The surface this nanobody covers on its target, a LytTR family transcriptional regulator from Rhodocytophaga rosea, spans strands, loops and short helical stretches and is largely nonpolar, with some charged residues. Nothing here is measured: structures and outcomes alike come from computer prediction.

Target: MLCLYSEEKETFVLTHDNKTYLIDLSLDKLAEQLPASLFFRANRKFIVAATIVNSMQADTYGKLLVHLKAHPKLPPNLTISRDKAPAFRQWLKR

Starting nanobody: QVQLQESGGGLVQAGGSLRLSCAASGNILFILAMGWYRQAPGKERELVASISSDGRTDYADSVKGRFTISRDNAKNTVYLQMNSLKPEDTAVYYCAALKLIGIRGSRNPNAVKYYWGQGTQVTVSS

Here is the predicted structure of the unmutated complex.
């Protein structure tokens, strides 16, 4: 399982075999119930597994630009807010 | 539903080795992690080792360096190689799988569920 994302008020799971599946729960509810050791709520649209993170770099304001593994259904990168950056770094180092 | 079949338990002298296997069958889509828990008489069930679908592993401090969890994705099977066994390792070992279950049409209010094997006894004598 690579990530979960929201699109047009629907919640999807992207699996490593490039398939997407609809989930009846919101990302908010999924973030409450998914194991925090395996998944991180990156922003309002994405919950990610560590395996899709290729690299990251900080900007001068403390936000993280996270480069994702290349995939047709994923954006090339995500931005992690300044407030979440320390938690993301700690989570990824597991 | 997911069915978990354990094997490989038994009696072994201290310092010996055993390899446990756990095969998953049935509805195995969306397994997030598999692993091993153990329970000795009069004690709470504790995590021994886990391996996530992305291959990351986690171990209890008491088994680090002695136990190794691995996965064969083609067979949907996880293994626990237990080396340098001690009498303190004596327990019933349970395979567990954590699965995402909130797929559309499931009618399940929970996002995840644990599934458990029947347990296999490991006894380490001195």
């Amino acid at each position: 399982m690579l990530c979960l994302y929201s699109e047009e008020k629907e919640t999807f799971v992207l699996t490593h075999d490039n398939k997407t599946y609809l989930i009846d729960l919101s990302l908010d509810k999924l973030a409450e119930q998914l194991p925090a050791s395996l998944f991180f709520r990156a922003n309002r649209k994405f919950i990610v597994a560590a395996t899709i993170v290729n690299s990251m770099q900080a900007d001068t304001y403390g936000k993280l630009l996270v480069h994702l593994k290349a995939h047709p259904k994923l954006p090339p990168n995500l931005t992690i807010s300044r407030d979440k950056a320390p938690a993301f770094r700690q989570w990824l180092k597991r | 539903q997911v069915q978990l079949q354990e094997s490989g338990g038994g009696l072994v002298q201290a310092g010996g080795s055993l390899r446990l296997s756990c095969a998953a069958s049935g509805n195995i889509l969306f397994i997030l992690a598999m692993g091993w828990y153990r329970q000795a008489p009069g004690k709470e069930r504790e995590l021994v080792a886990s391996i996530s679908s992305d291959g990351r592993t986690d171990y209890a401090d008491s088994v680090k360096g002695r136990f190794t969890i691995s996965r064969d994705n083609a067979k949907n099977t996880v293994y626990l190689q237990m080396n340098s066994l001690k009498p303190e390792d004596t327990a019933v070992y349970y395979c567990a799988a954590l699965k995402l279950i909130g797929i559309r049409g499931s009618r399940n209010p929970n996002a995840v569920k644990y599934y458990w094997g029947q347990g296999t006894q490991v006894t380490v004598s001195s």

Numbering runs sequentially along each chain, not by an antibody scheme. Each variant is built on, and compared with, the best design so far.

What does F30E do in the binder's CDR1?

Result: Predicted affinity decreases, and the variant has no reliable placement. Phe30 rests against target Thr15 and Tyr21, a patch that probably suits a nonpolar side chain better than a charged one.

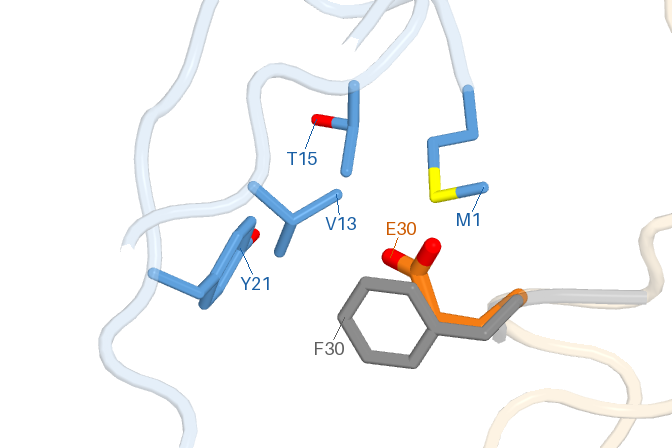
F30E near target Thr15 and Tyr21, with the old side chain gray, the new one orange and target residues blue. Dashes in these pictures mark polar contacts in a single prediction; a bond that most other predictions lack is treated as absent in the text.

What follows from F30Y in CDR1 with L100V and G105S in CDR3?

Result: Predicted affinity decreases sharply, leaving the binding geometry uncertain. Originally, Phe30 meets target Thr15 and Tyr21, Leu100 meets Met1 and Ile23, and Gly105's backbone hydrogen-bonds to Asp24. No single replacement can be blamed.

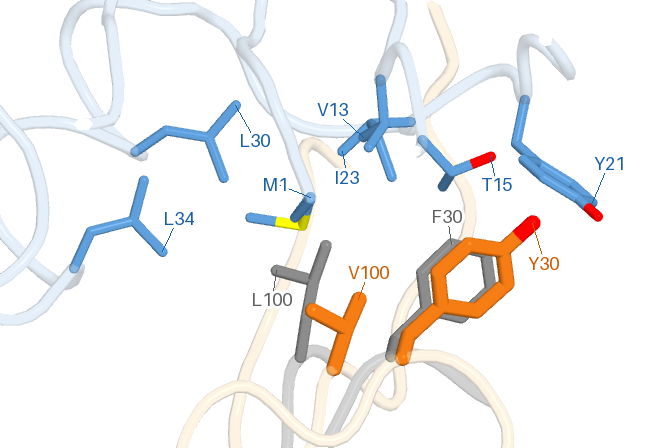
L100V and F30Y, overlaid on the earlier pose, near target Met1, Tyr21 and Ile23.

How do L32W and A33M in CDR1 fare with I103M in CDR3?

Result: There is a large decrease in predicted affinity, with no dependable pose. Leu32 lies against target Met1 and Phe39, Ala33 grazes Leu38, and Ile103 contacts Ile23. The larger replacements may crowd the interface.

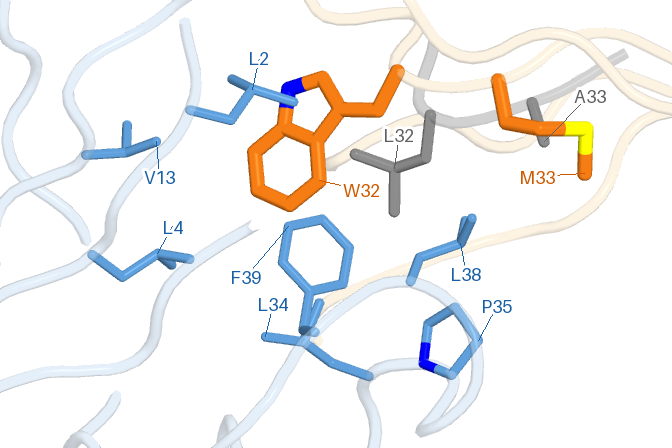
L32W and A33M near target Pro35, Leu38 and Phe39.

What about D54M and R56Y in CDR2, plus L98F in CDR3?

Result: Predicted affinity decreases steeply, and the complex is unresolved. The original residues touch target Thr51, Arg94 and Pro35, respectively, but those contacts do not reveal which replacement matters.

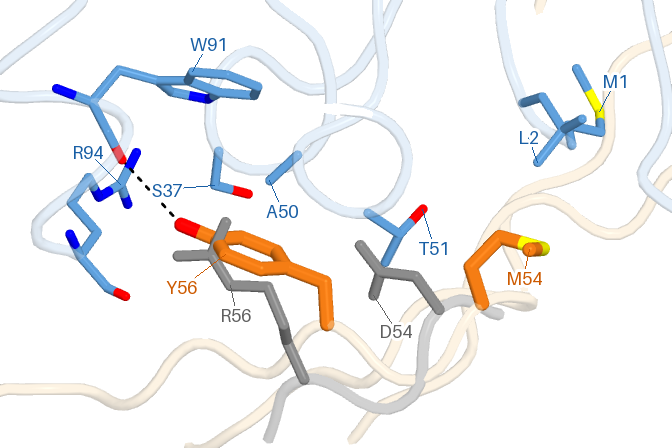
R56Y and D54M near target Thr51 and Arg94.

What happens with F30Y, R56D and G102Y, one in each CDR?

Result: Predicted affinity decreases greatly, without a trustworthy pose. Aspartate could in principle relieve the like-charge pairing of binder Arg56 with target Arg94. However, the variant also alters Phe30 and Gly102, whose backbone hydrogen-bonds to target Asp24, so that idea is not tested separately.

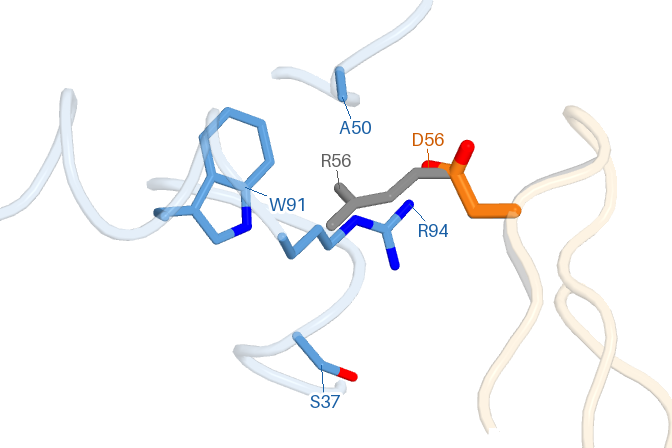
R56D, overlaid on the earlier pose, near target Ser37 and Arg94.

What does D54Y do in CDR2?

Result: Predicted affinity is essentially unchanged, so the starting design stays. Tyr54 keeps the contact with target Thr51, reaches Ala49 and hydrogen-bonds to Leu38's backbone. Binder Leu100 loses target Met1, which may offset these gains.

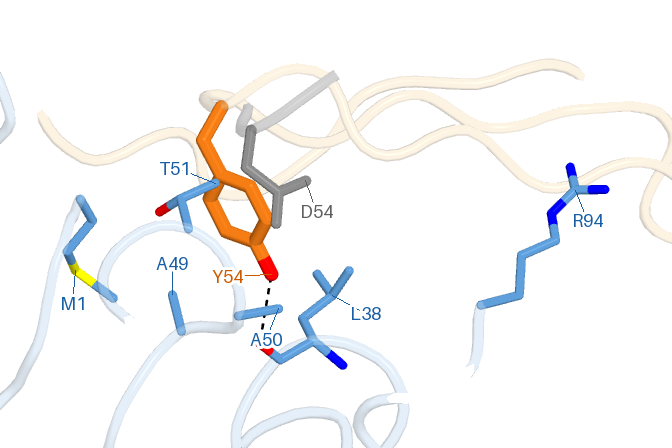
D54Y near target Leu38, Ala49 and Thr51.

How does S53F in CDR2 fare?

Result: Predicted affinity increases, and S53F is carried forward. Ser53 only brushes target Met1, whereas Phe53 nestles against Met1, His16, Leu38, Phe39 and Ala49. The ring probably fills a mostly hydrophobic hollow that serine leaves empty. Binder Phe30 also gains target Met1 and Leu32 gains Pro35, while Asp54 slips from Thr51.

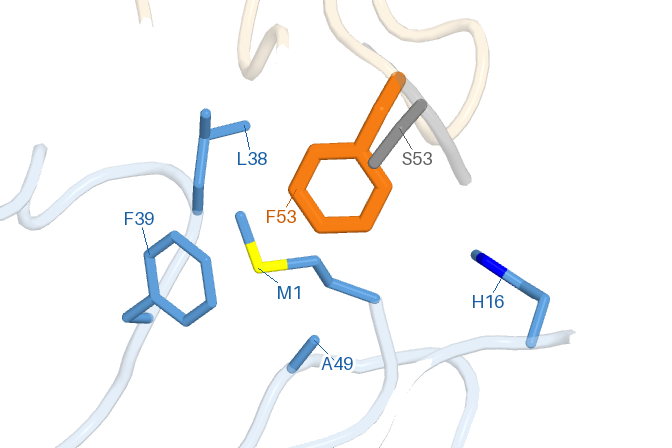
S53F near target Met1, His16, Leu38, Phe39 and Ala49.

What comes of F30L in CDR1 with G102L and G105F in CDR3?

Result: Predicted affinity increases greatly, and all three are kept. Leu30 retains target Val13 and Thr15 but gives up Met1 and Tyr21. Leu102 now covers Val13 and Tyr21, while the backbone pairing with target Asp24 passes from binder position 102 to Ile103. Phe105's backbone also bonds to Asp24, which Gly105 was by then only skimming.

Several binder residues leave target Met1, and Phe53 reaches Leu2. Better nonpolar coverage and a reseated CDR3 may explain the gain, but this variant cannot apportion credit.

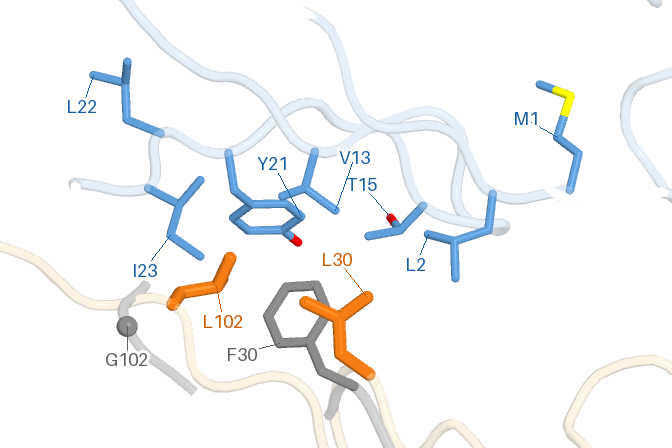
F30L and G102L near target Val13, Thr15 and Tyr21.

What do S52G and D54Y in CDR2 do with L98V in CDR3?

Result: Predicted affinity decreases. The smaller Gly52 and Val98 largely lose their contacts with target Leu38 and Pro35, and binder Leu30 leaves Val13. Tyr54 meets target Thr51 and hydrogen-bonds to Met1's backbone, apparently too little to compensate.

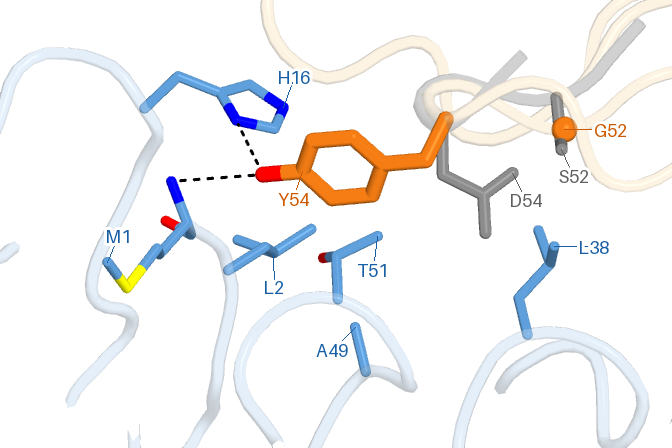
D54Y and S52G near target Met1, Leu38 and Thr51.

What about R56W in CDR2 with I103Q and V112Q in CDR3?

Result: A steep decrease in predicted affinity comes with an uncertain pose. Beforehand, Arg56 hydrogen-bonds to target Ser37's backbone, Ile103 pairs with Asp24, and Val112 lies against Gln33 and Leu34. Disturbing any of these could contribute.

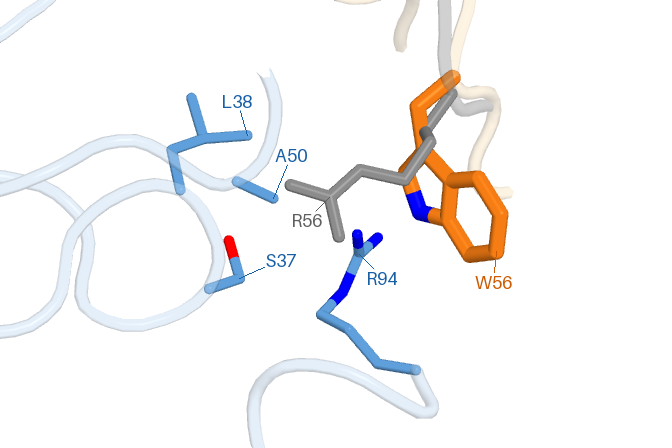
R56W, overlaid on the earlier pose, near target Ser37 and Arg94.

How does R104K in CDR3 fare?

Result: Predicted affinity decreases sharply. Arg104 lies along target Leu22 and Asp24, forming a salt bridge with the latter; Lys104 keeps only Leu22. Backbone bonds from binder Phe105 to Asp24 and Val112 to Gln33 also vanish. Positive charge alone seems insufficient, perhaps because arginine's longer reach and flat guanidinium group are needed.

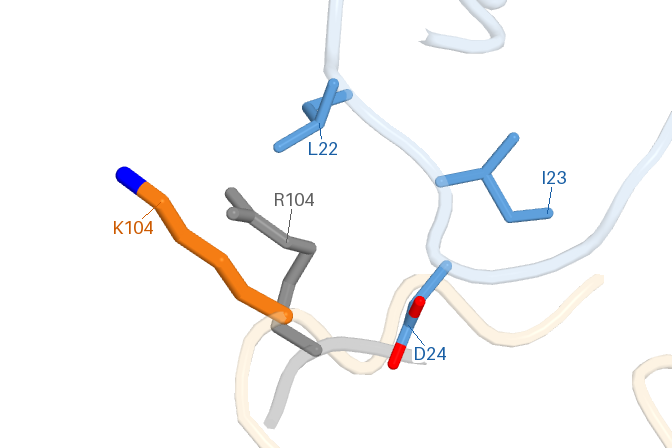
R104K near target Leu22 and Asp24.

What does R104G do at the same position?

Result: The decrease in predicted affinity is large. Gly104 makes no lasting target contact, and binder Ile103, Phe105 and Val112 lose their backbone bonds, although Leu100 and Leu102 reach target Ile23. Arg104 thus appears to hold the surrounding loop in place.

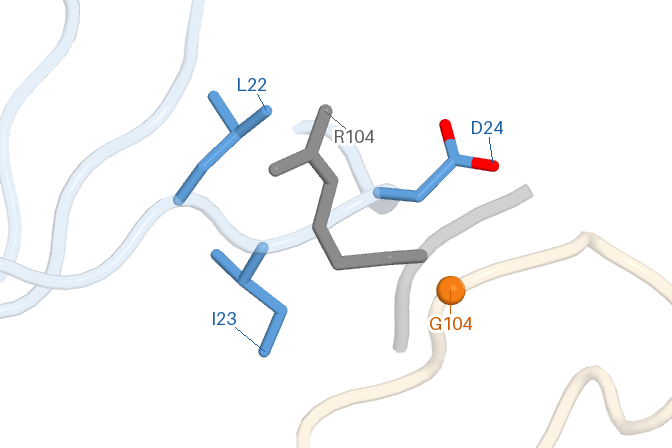
R104G near target Leu22, Ile23 and Asp24.

What follows from V112S in CDR3?

Result: Predicted affinity decreases greatly, and no convincing pose emerges. Val112 sits against target Gln33 and Leu34, with its backbone bonded to Gln33. Serine has the same backbone, so the missing nonpolar bulk is the likelier cause.

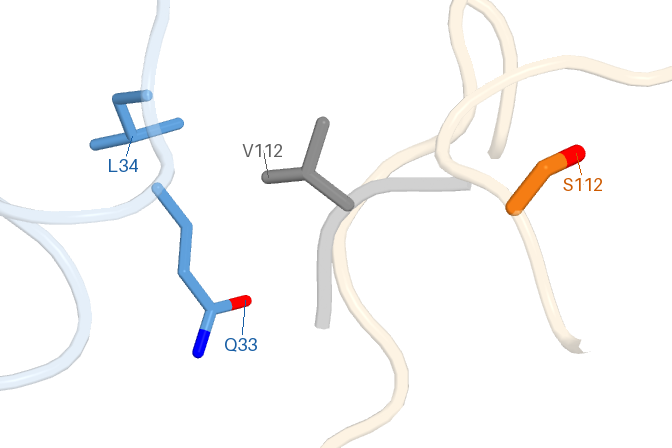
V112S, overlaid on the earlier pose, near target Gln33 and Leu34.

What does R56Q do in CDR2?

Result: Predicted affinity holds about steady, and Arg56 is retained. Gln56 still touches target Arg94, shedding both the like-charge pairing and the hydrogen bond to Ser37's backbone. Those effects may cancel.

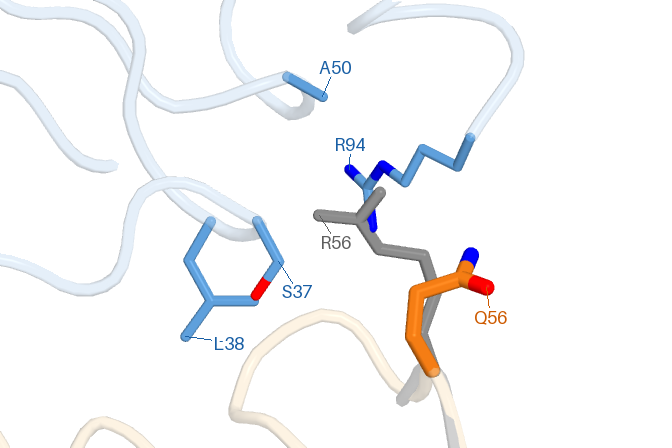
R56Q near target Ser37 and Arg94.

How does I103R in CDR3 fare?

Result: Predicted affinity decreases. Ile103's backbone pairs with that of target Asp24, but Arg103 hardly reaches this residue despite its opposite charge. Binder Leu102 trades target Val13 for Ile23, and Val112 loses Leu34 and its bond to Gln33, suggesting that the loop shifts.

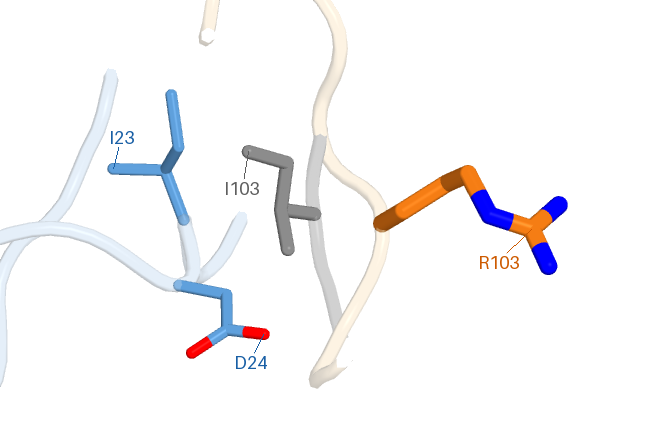
I103R near target Ile23 and Asp24.

What happens with D54E in CDR2?

Result: There is a decrease in predicted affinity. Asp54 only grazes target Leu38 and Thr51, while the longer Glu54 contacts His16 and Thr51. Neighboring Phe53 gains target His16 but loses Leu2, Leu38 and Phe39, probably a poor exchange.

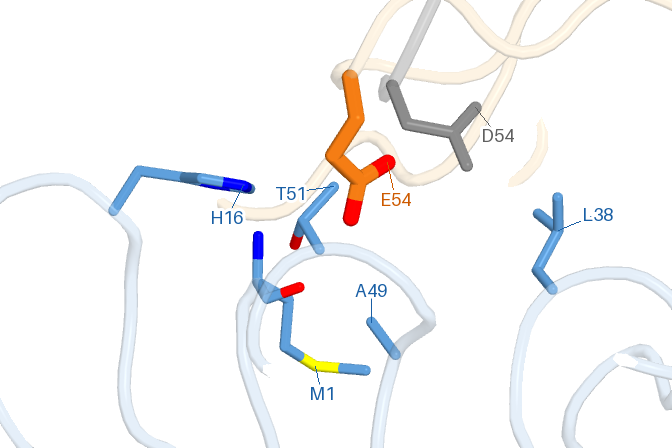
D54E near target His16, Leu38 and Thr51.

What does L30F do in CDR1?

Result: Predicted affinity decreases. Phe30 adds target Met1 and Tyr21 to the Val13 and Thr15 contacts, and other binder residues regain Met1. Yet Leu102 loses target Val13, Phe53 loses Leu2, and Val112 loses its bond to Gln33. The ring may displace better contacts; in this setting, the predictions favor leucine.

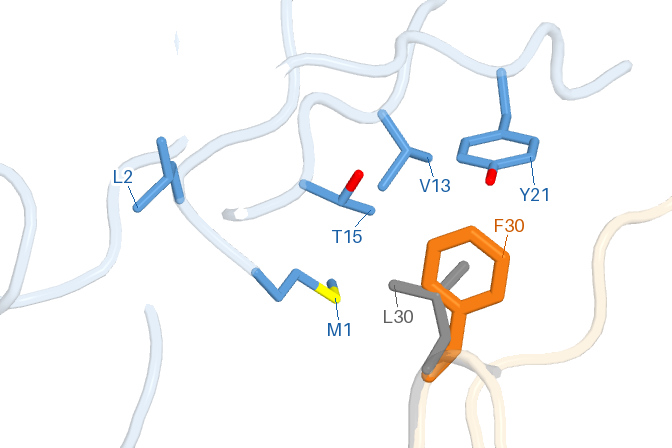
L30F near target Met1, Val13, Thr15 and Tyr21.

The best design overall carries F30L, S53F, G102L and G105F. Its predicted affinity is far above that of the start, and its interface is modelled with confidence.

Final nanobody: QVQLQESGGGLVQAGGSLRLSCAASGNILLILAMGWYRQAPGKERELVASISFDGRTDYADSVKGRFTISRDNAKNTVYLQMNSLKPEDTAVYYCAALKLILIRFSRNPNAVKYYWGQGTQVTVSS

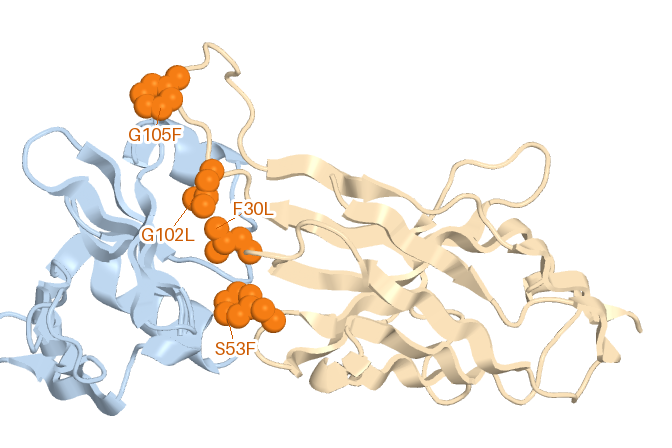
The final complex, with the target pale blue, the binder pale orange and side chains that differ from the start as orange spheres.

For this target, the predictions favor nonpolar coverage combined with a precisely seated CDR3. Binder position 53 suits an aromatic ring against target Leu2, Leu38, Phe39 and Ala49. Leucines at binder positions 30 and 102 cover target Val13, Thr15 and Tyr21, though Leu102 is never tested alone. Position 104 calls for arginine to engage target Asp24, flanked by backbone bonds from Ile103 and Phe105, and position 112 for a nonpolar side chain such as valine against target Gln33 and Leu34.

Binder position 56 tolerates glutamine, and position 54 tolerates tyrosine in the starting design. The predictions disfavor glutamate at 30 or 54, arginine at 103, lysine or glycine at 104 and serine at 112. Extra contacts are not expected to help when they pull neighboring residues out of place.